The target is the UPF0102 protein UX39_C0002G0045 from Candidatus Magasanikbacteria, possibly a single domain of it.

Target sequence: MAQGGNTKLTLGRWGEEQAAHYIRGLGFNVLERNFFARVGELDIVAQRHGVLNFFEVKTRRNASHGTHESVTAGKRHRFACAVRVYLQRRRVPHDHPCQCGVITVVGFPGGPCAITLWYLSTFDLTWF

Starting binder, a nanobody: EVQLVESGGGLVQAGGSLRLSCVASGITISNRLMAWYRQPPGNERDWVATIAGSSSIYADSVKGRFTVSRDNAKNTLYLQMNSLEPEDTATYYCWDFYDSIWGQGTLVTVSS

Here is the predicted structure of the unmutated complex.
């Protein structure tokens, strides 16, 4: 019986749903969502053509800083560590083809929704 | 219990062909992400090929010579290896993503 006071986490949840829907339209098969490890988390794990893809989802109500957002070194490190933990738990050898990216969702439920997928630059998962 | 059992390895002359089989039990392999890896003597395990749904991808060193496929009725994953080279000598392993399971391996030796 909560009235519309529960808005603080719904935008992020909505954004993750939009991101998952978006990549399914690109031909991805979503394998797992919201993987959590002590060092970080992965929002979406997917595959397309046998290549594993790991995505972080960023949701913003407005496009206040244009079409892209720099990921800090610390955030990129935590993301990479989460990927490594995931691969270890699934016993995936490190040379299996993998890609890492960020999905930016700009908008809100019932309003505009613009989605951009941005792959991180060359990324060696064995670096860690 | 989930189990993967590889077979079909052996000694073959360079230029020859072999087909490896990986029979699965305890799971149904259709549509699963599965792969073949190989471990050359004295080296680390290397990725060879992956099958996912109707798609397959290959390491550059085997592209055009190896084909991964599966027979859902026999619950079996295959690796067809043609134009074999001495560098293909290795123990070949079948791998399943969802249960994170490896087979015991089957040895392929390619003589010059």
């Amino acid at each position: 019986m909560a009235q519309g006071g529960n808005t603080k986490l719904t935008l992020g949840r909505w954004g993750e749903e939009q991101a998952a829907h978006y990549i399914r339209g690109l031909g991805f098969n979503v394998l797992e969502r919201n993987f959590f490890a002590r060092v970080g988390e992965l929002d979406i794990v997917a595959q397309r053509h046998g290549v594993l893809n790991f995505f972080e989802v960023k949701t913003r109500r407005n496009a206040s800083h244009g079409t892209h957002e720099s990921v800090t070194a610390g955030k990129r490190h935590r993301f990479a560590c989460a990927v490594r933990v995931y691969l270890q738990r699934r016993r995936v050898p490190h040379d299996h083809p993998c890609q890492c990216g960020v999905i930016t969702v700009v908008g809100f439920p019932g309003g505009p929704c613009a989605i951009t997928l941005w792959y991180l630059s060359t990324f060696d998962l064995t670096w860690f | 219990e989930v189990q993967l059992v590889e077979s079909g390895g052996g000694l073959v002359q360079a230029g020859g062909s072999l087909r490896l089989s990986c029979v699965a039990s305890g799971i149904t392999i259709s549509n699963r992400l599965m792969a073949w890896y190989r471990q050359p003597p004295g080296n680390e395990r290397d990725w060879v090929a992956t099958i996912a749904g109707s798609s397959s991808i290959y390491a550059d060193s085997v592209k055009g010579r190896f084909t991964v496929s599966r027979d859902n009725a026999k619950n079996t994953l295959y690796l067809q290896m043609n134009s074999l080279e001495p560098e293909d000598t290795a123990t070949y392993y079948c791998w399943d993503f969802y249960d994170s399971i490896w087979g015991q391996g089957t040895l392929v030796t390619v003589s010059s």

The target's site spans strand residues such as L31, Q47 and L52, a helix bearing Y86 and R90, and loops around G50 and H96. Numbering is sequential along each chain, with no antibody scheme. All structures and binding effects here are computed predictions, and none is measured. Replacements are always in the binder.

## Design 1

L33->Y + A52->F + F97->L: predicted gain, loss or wash? Binder L33 touches target Q47, A52 grazes Q47 and G50, and F97 lies against L31, L52, Y86, R90 and V92.

Result: A gain, and all three replacements carry forward. Y33 contacts target L31, Q47, G50, L52 and H96, hydrogen-bonding to H96 and the G50 backbone. F52 covers N29, L31 and Q47, while L97 keeps only R90. The new rings plausibly fill empty space, though no replacement is tested alone here.

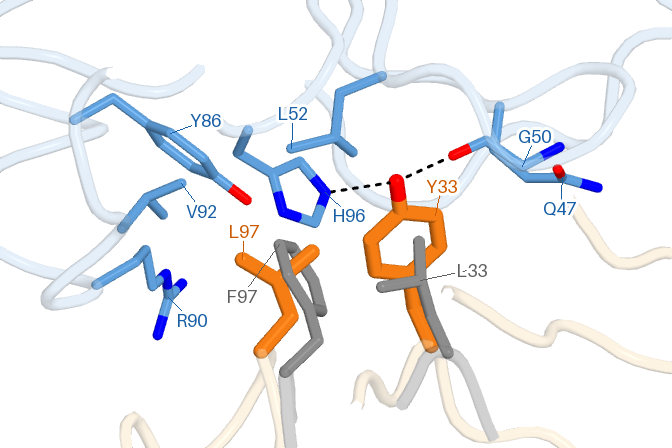
L33->Y and F97->L near target Q47, R90 and H96, with old side chains gray, new ones orange and target residues blue. Throughout, dashed lines are the polar contacts of just the one model drawn; the discussion ignores those that don't recur across predictions.

## Design 2

Would L97->F be expected to raise or lower binding relative to the best design so far? The leucine touches target R90.

Result: Lower it, sharply. F97 reaches target L31, L52, Y86 and R90, but binder S100 loses its hydrogen bond to the R89 backbone. The ring may displace its own loop, CDR3, although the contacts hardly explain so large a drop.

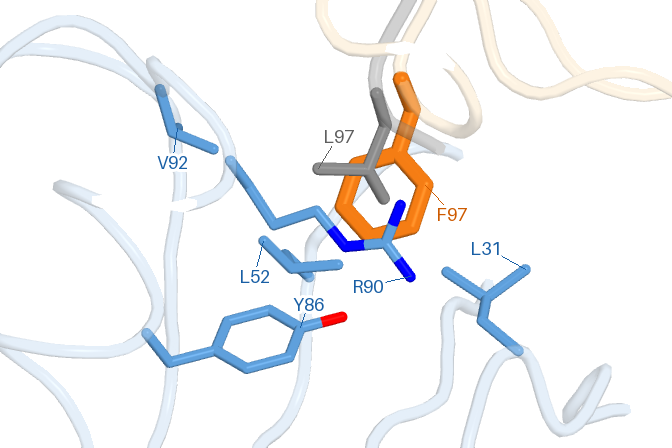
L97->F beside target L31, L52, Y86 and R90.

## Design 3

Is Y33->L + L97->F + S100->N likely to harm binding? Y33 bonds to target G50 and H96, L97 touches R90, and S100 touches R90 and bonds to the R89 backbone.

Result: Yes, likely very harmful. The binder cannot be placed reliably, so new contacts are unknown. Leucine lacks tyrosine's hydrogen-bonding hydroxyl, but L97->F alone is already costly.

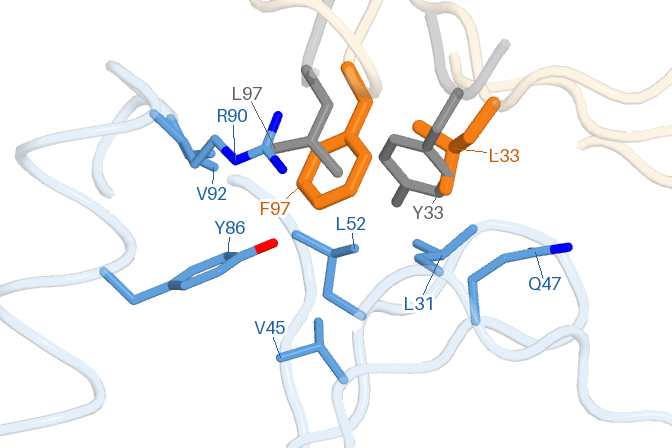
Y33->L and L97->F near target L31, Q47 and R90.

## Design 4

How is predicted binding affected by Y33->L + F52->A + S100->N? The two rings share target L31 and Q47, and S100 meets R89 and R90.

Result: Very negatively, with no dependable model of the complex. Removing both rings probably uncovers the target's strands, though N100 may also contribute.

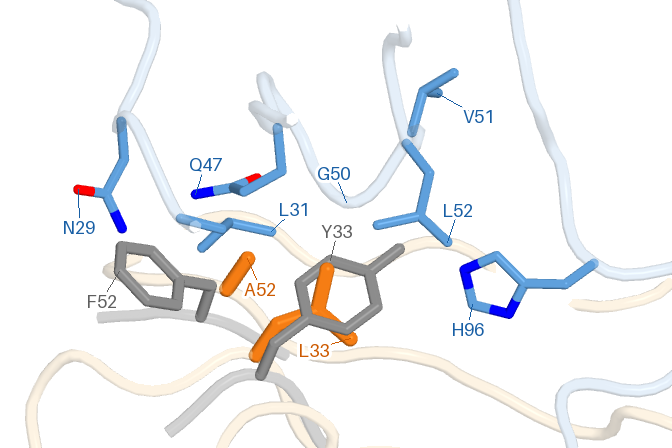
Y33->L and F52->A near target N29, L31, Q47 and H96.

## Design 5

What happens to binding when the binder carries S55->Q? This CDR2 serine only brushes target H49 and G50.

Result: Binding probably improves, and Q55 is kept. It rests against target H49 and hydrogen-bonds to Q47 and the H49 backbone. The longer side chain appears to reach polar partners that serine cannot.

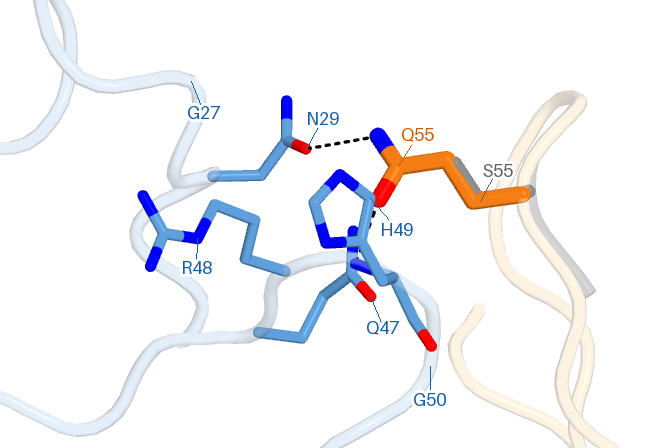
S55->Q beside target N29, Q47 and H49.

## Design 6

Is A35->G + S56->D + Y98->Q predicted to bind less or more avidly than the best design so far? The old residues skim target H96, H49 and R90, respectively.

Result: About equally avidly, so none is kept. G35 and Q98 make no consistent contact, D56 still skims H49, and binder T50 slips off target G50. These marginal positions seem to contribute little.

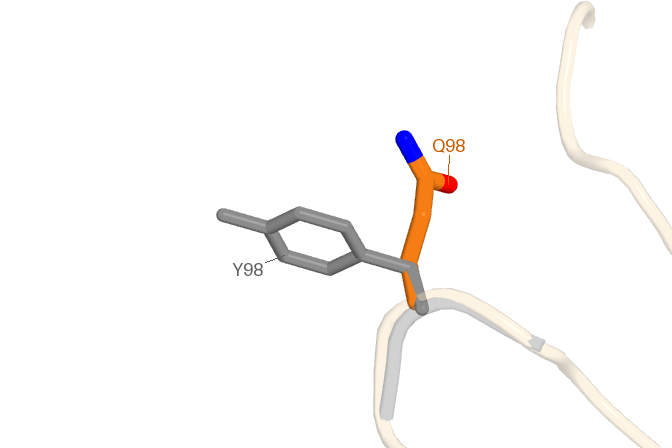
Y98->Q, with no target residue close enough to draw.

## Design 7

A35->S + F52->D + L97->I: predicted gain, loss or wash? A35 grazes target H96, F52 covers N29, L31 and Q47, and L97 touches R90.

Result: A large loss, with no trustworthy placement. A charge beside nonpolar target L31 is one plausible cause, but the three effects cannot be separated.

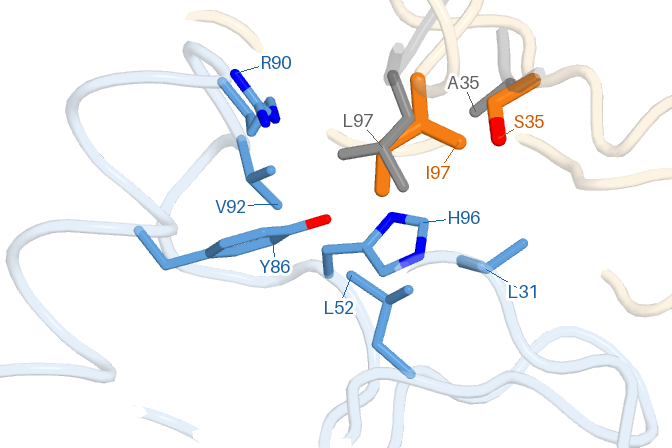
L97->I and A35->S near target R90 and H96.

## Design 8

Would T50->S be expected to raise or lower binding? The threonine sits against target G50.

Result: Neither, most likely, and T50 stays. Serine only brushes target G50 and H96, suggesting that threonine's methyl group adds little.

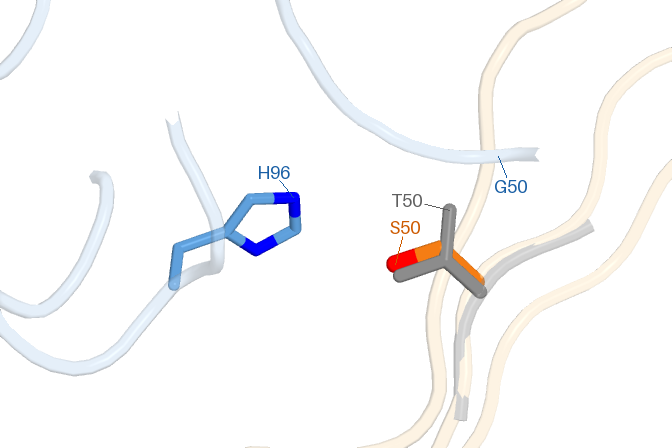
T50->S beside target G50 and H96.

## Design 9

Is F52->D likely to harm binding? The ring lies across target N29, L31 and Q47.

Result: Yes, likely very harmful. D52 hydrogen-bonds to target N29 and Q47, and binder E44 to H94. However, position 52 no longer reaches L31, binder Q55 loses its bond to Q47, and binder W47 stops resting on D95. The new bonds apparently cannot repay lost nonpolar contact and the cost of stripping water from a carboxylate.

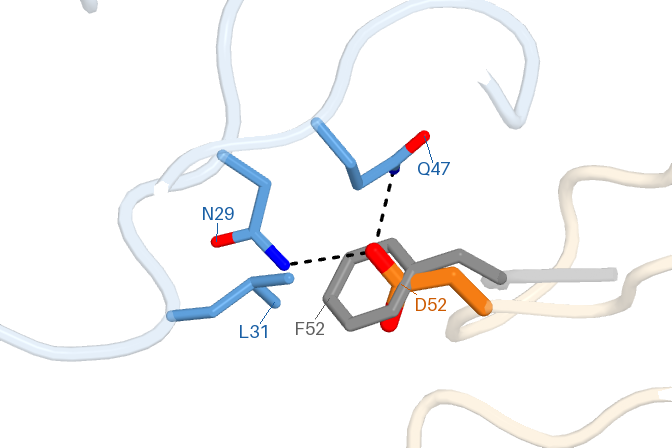
F52->D beside target N29, L31 and Q47.

## Design 10

How is predicted binding affected by A35->N + F52->R + Y98->P? F52 covers target N29, L31 and Q47, while A35 and Y98 skim H96 and R90.

Result: Very negatively, leaving the binder's position uncertain. Arginine may be a poor substitute for the ring, and proline could also distort CDR3.

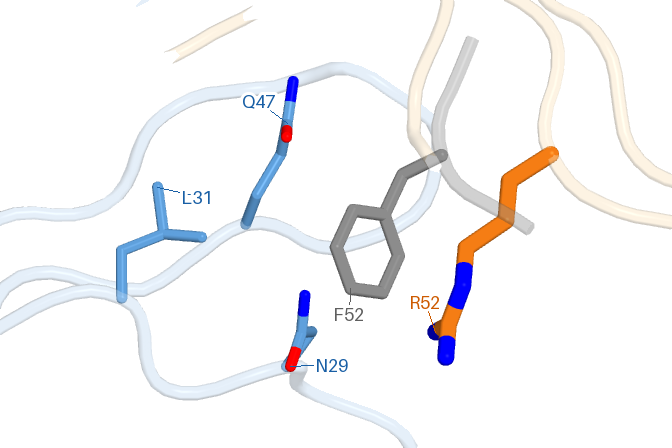
F52->R beside target N29, L31 and Q47.

## Design 11

What happens to binding with F52->R + I57->V + L97->F? F52 meets target N29, L31 and Q47, I57 meets G50, and L97 meets R90.

Result: Binding probably deteriorates greatly, and no reliable arrangement emerges. L97->F alone could account for this, so little is learned about the other replacements.

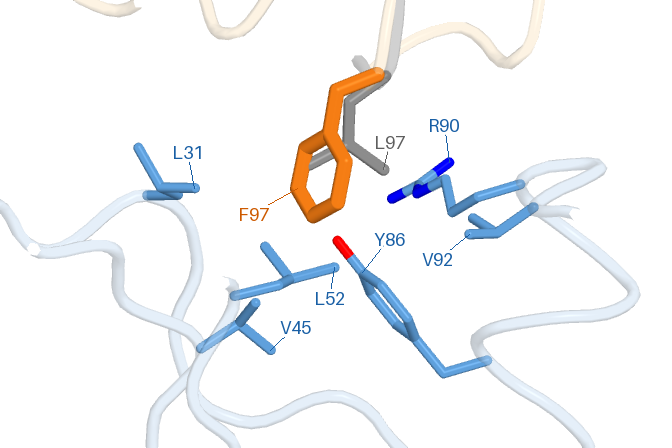
L97->F near target L31, Y86 and R90, with the variant overlaid on the earlier design's pose.

## Design 12

Is the T50->P variant predicted to bind less or more avidly? The threonine contacts target G50.

Result: More avidly, and P50 carries forward. It nestles against target H96 and P97, and binder Y37 also closes on H96. Binder W47 now bonds to the backbone of target D95, instead of bonding to D95 through its own backbone. Proline's compact nonpolar ring plausibly fits this loop better than threonine or serine.

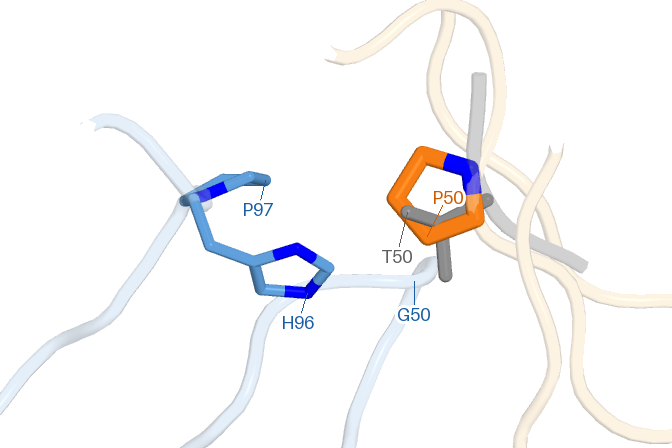
T50->P beside target G50, H96 and P97.

## Design 13

A35->T + F52->R + S56->M: predicted gain, loss or wash? A35 grazes target H96, F52 covers N29, L31 and Q47, and S56 grazes H49 and G50.

Result: A large loss, without a credible bound position. Every design with R52 fares badly, which casts suspicion on it, though it is never tried alone.

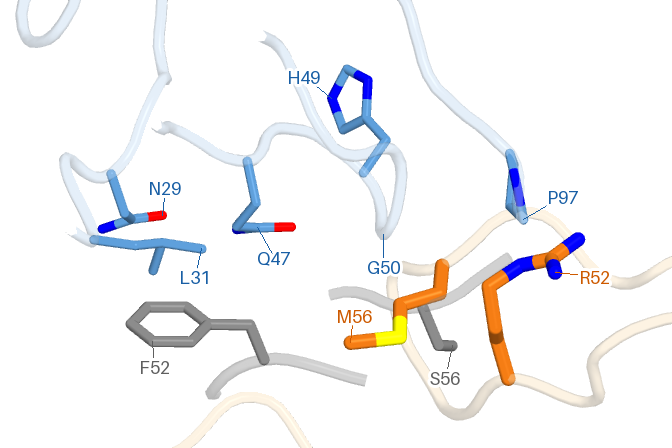
F52->R and S56->M near target L31, Q47 and H49, with the variant overlaid on the earlier design's pose.

## Design 14

Would L97->Q be expected to raise or lower binding? The leucine leans on target R90.

Result: Lower it, most likely. Q97 touches target L31 and hydrogen-bonds to E32 and Y86, but leaves R90. Leucine's contact, presumably with the nonpolar stem of that arginine, may be worth more than these bonds.

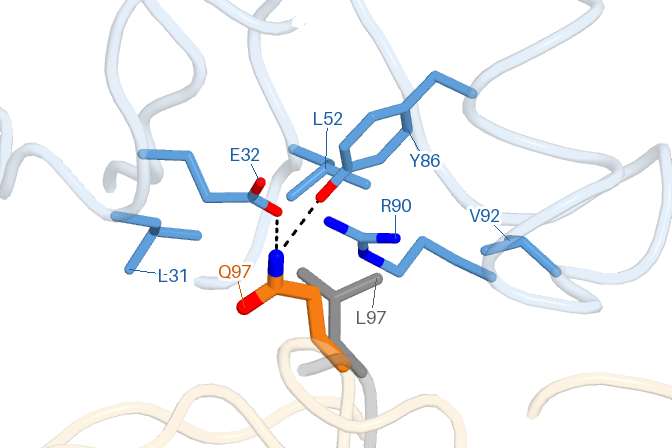
L97->Q beside target L31, E32, Y86 and R90.

## Design 15

Is I57->L likely to harm binding? The isoleucine touches target G50 and V51.

Result: No, likely neutral, and I57 stays. Leucine keeps G50 and trades V51 for target P97. Binder P50 loses that P97 contact, and Q55 loses a bond to N29. The two similar side chains seem to serve about equally well.

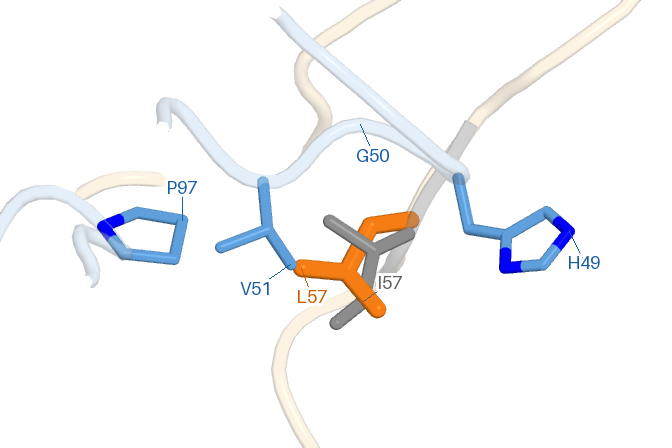
I57->L beside target G50, V51 and P97.

## Design 16

How is predicted binding affected by L97->F, now with Q55 and P50 present? The leucine still touches target R90.

Result: Negatively. F97 contacts target L31, L52, Y86 and V92. Binder Y98 and S100 gain bonds to R90, but W95 and S100 lose theirs to the R90 and R89 backbones, respectively, and Y37 no longer rests on H96. The bulkier ring again seems to shift CDR3.

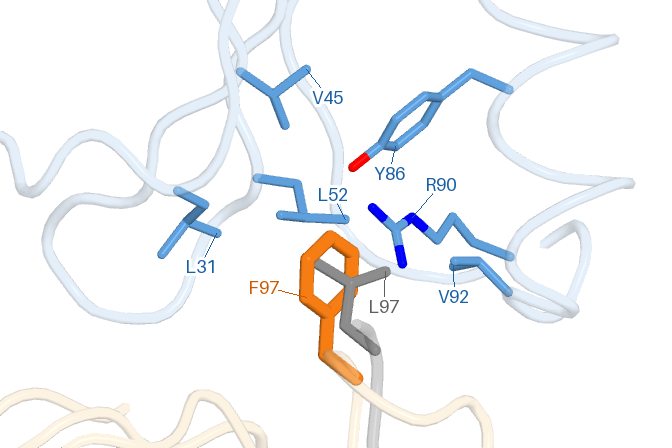
L97->F beside target L31, L52, Y86 and V92.

## What the target wants

The best overall is design 12, carrying L33->Y + T50->P + A52->F + S55->Q + F97->L. It is predicted to bind far better than the start, with a confidently modelled interface.

Final sequence: EVQLVESGGGLVQAGGSLRLSCVASGITISNRYMAWYRQPPGNERDWVAPIFGSQSIYADSVKGRFTVSRDNAKNTLYLQMNSLEPEDTATYYCWDLYDSIWGQGTLVTVSS

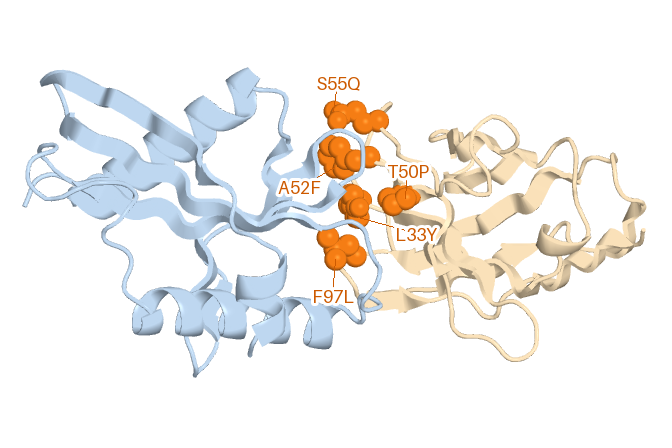
The final complex, target pale blue and binder pale orange, with side chains that differ from the start as orange spheres.

The predictions favor aromatic cover over target L31 and Q47, from phenylalanine at binder position 52 and tyrosine at 33, whose hydroxyl can also bond near target G50 and H96. They favor proline at 50 against the target's H96 loop, glutamine at 55 reaching N29, Q47 and H49, and leucine at 97 against R90. Position 57 accepts isoleucine or leucine.

Binder Y37, W47, W95, S100 and W102 hold the target's stretch from R89 to P97 in the model, though none is tested alone. The predictions argue against aspartate, and less certainly arginine, at binder position 52, and against phenylalanine or glutamine at 97. At both positions, new contacts or hydrogen bonds can accompany weaker predicted binding.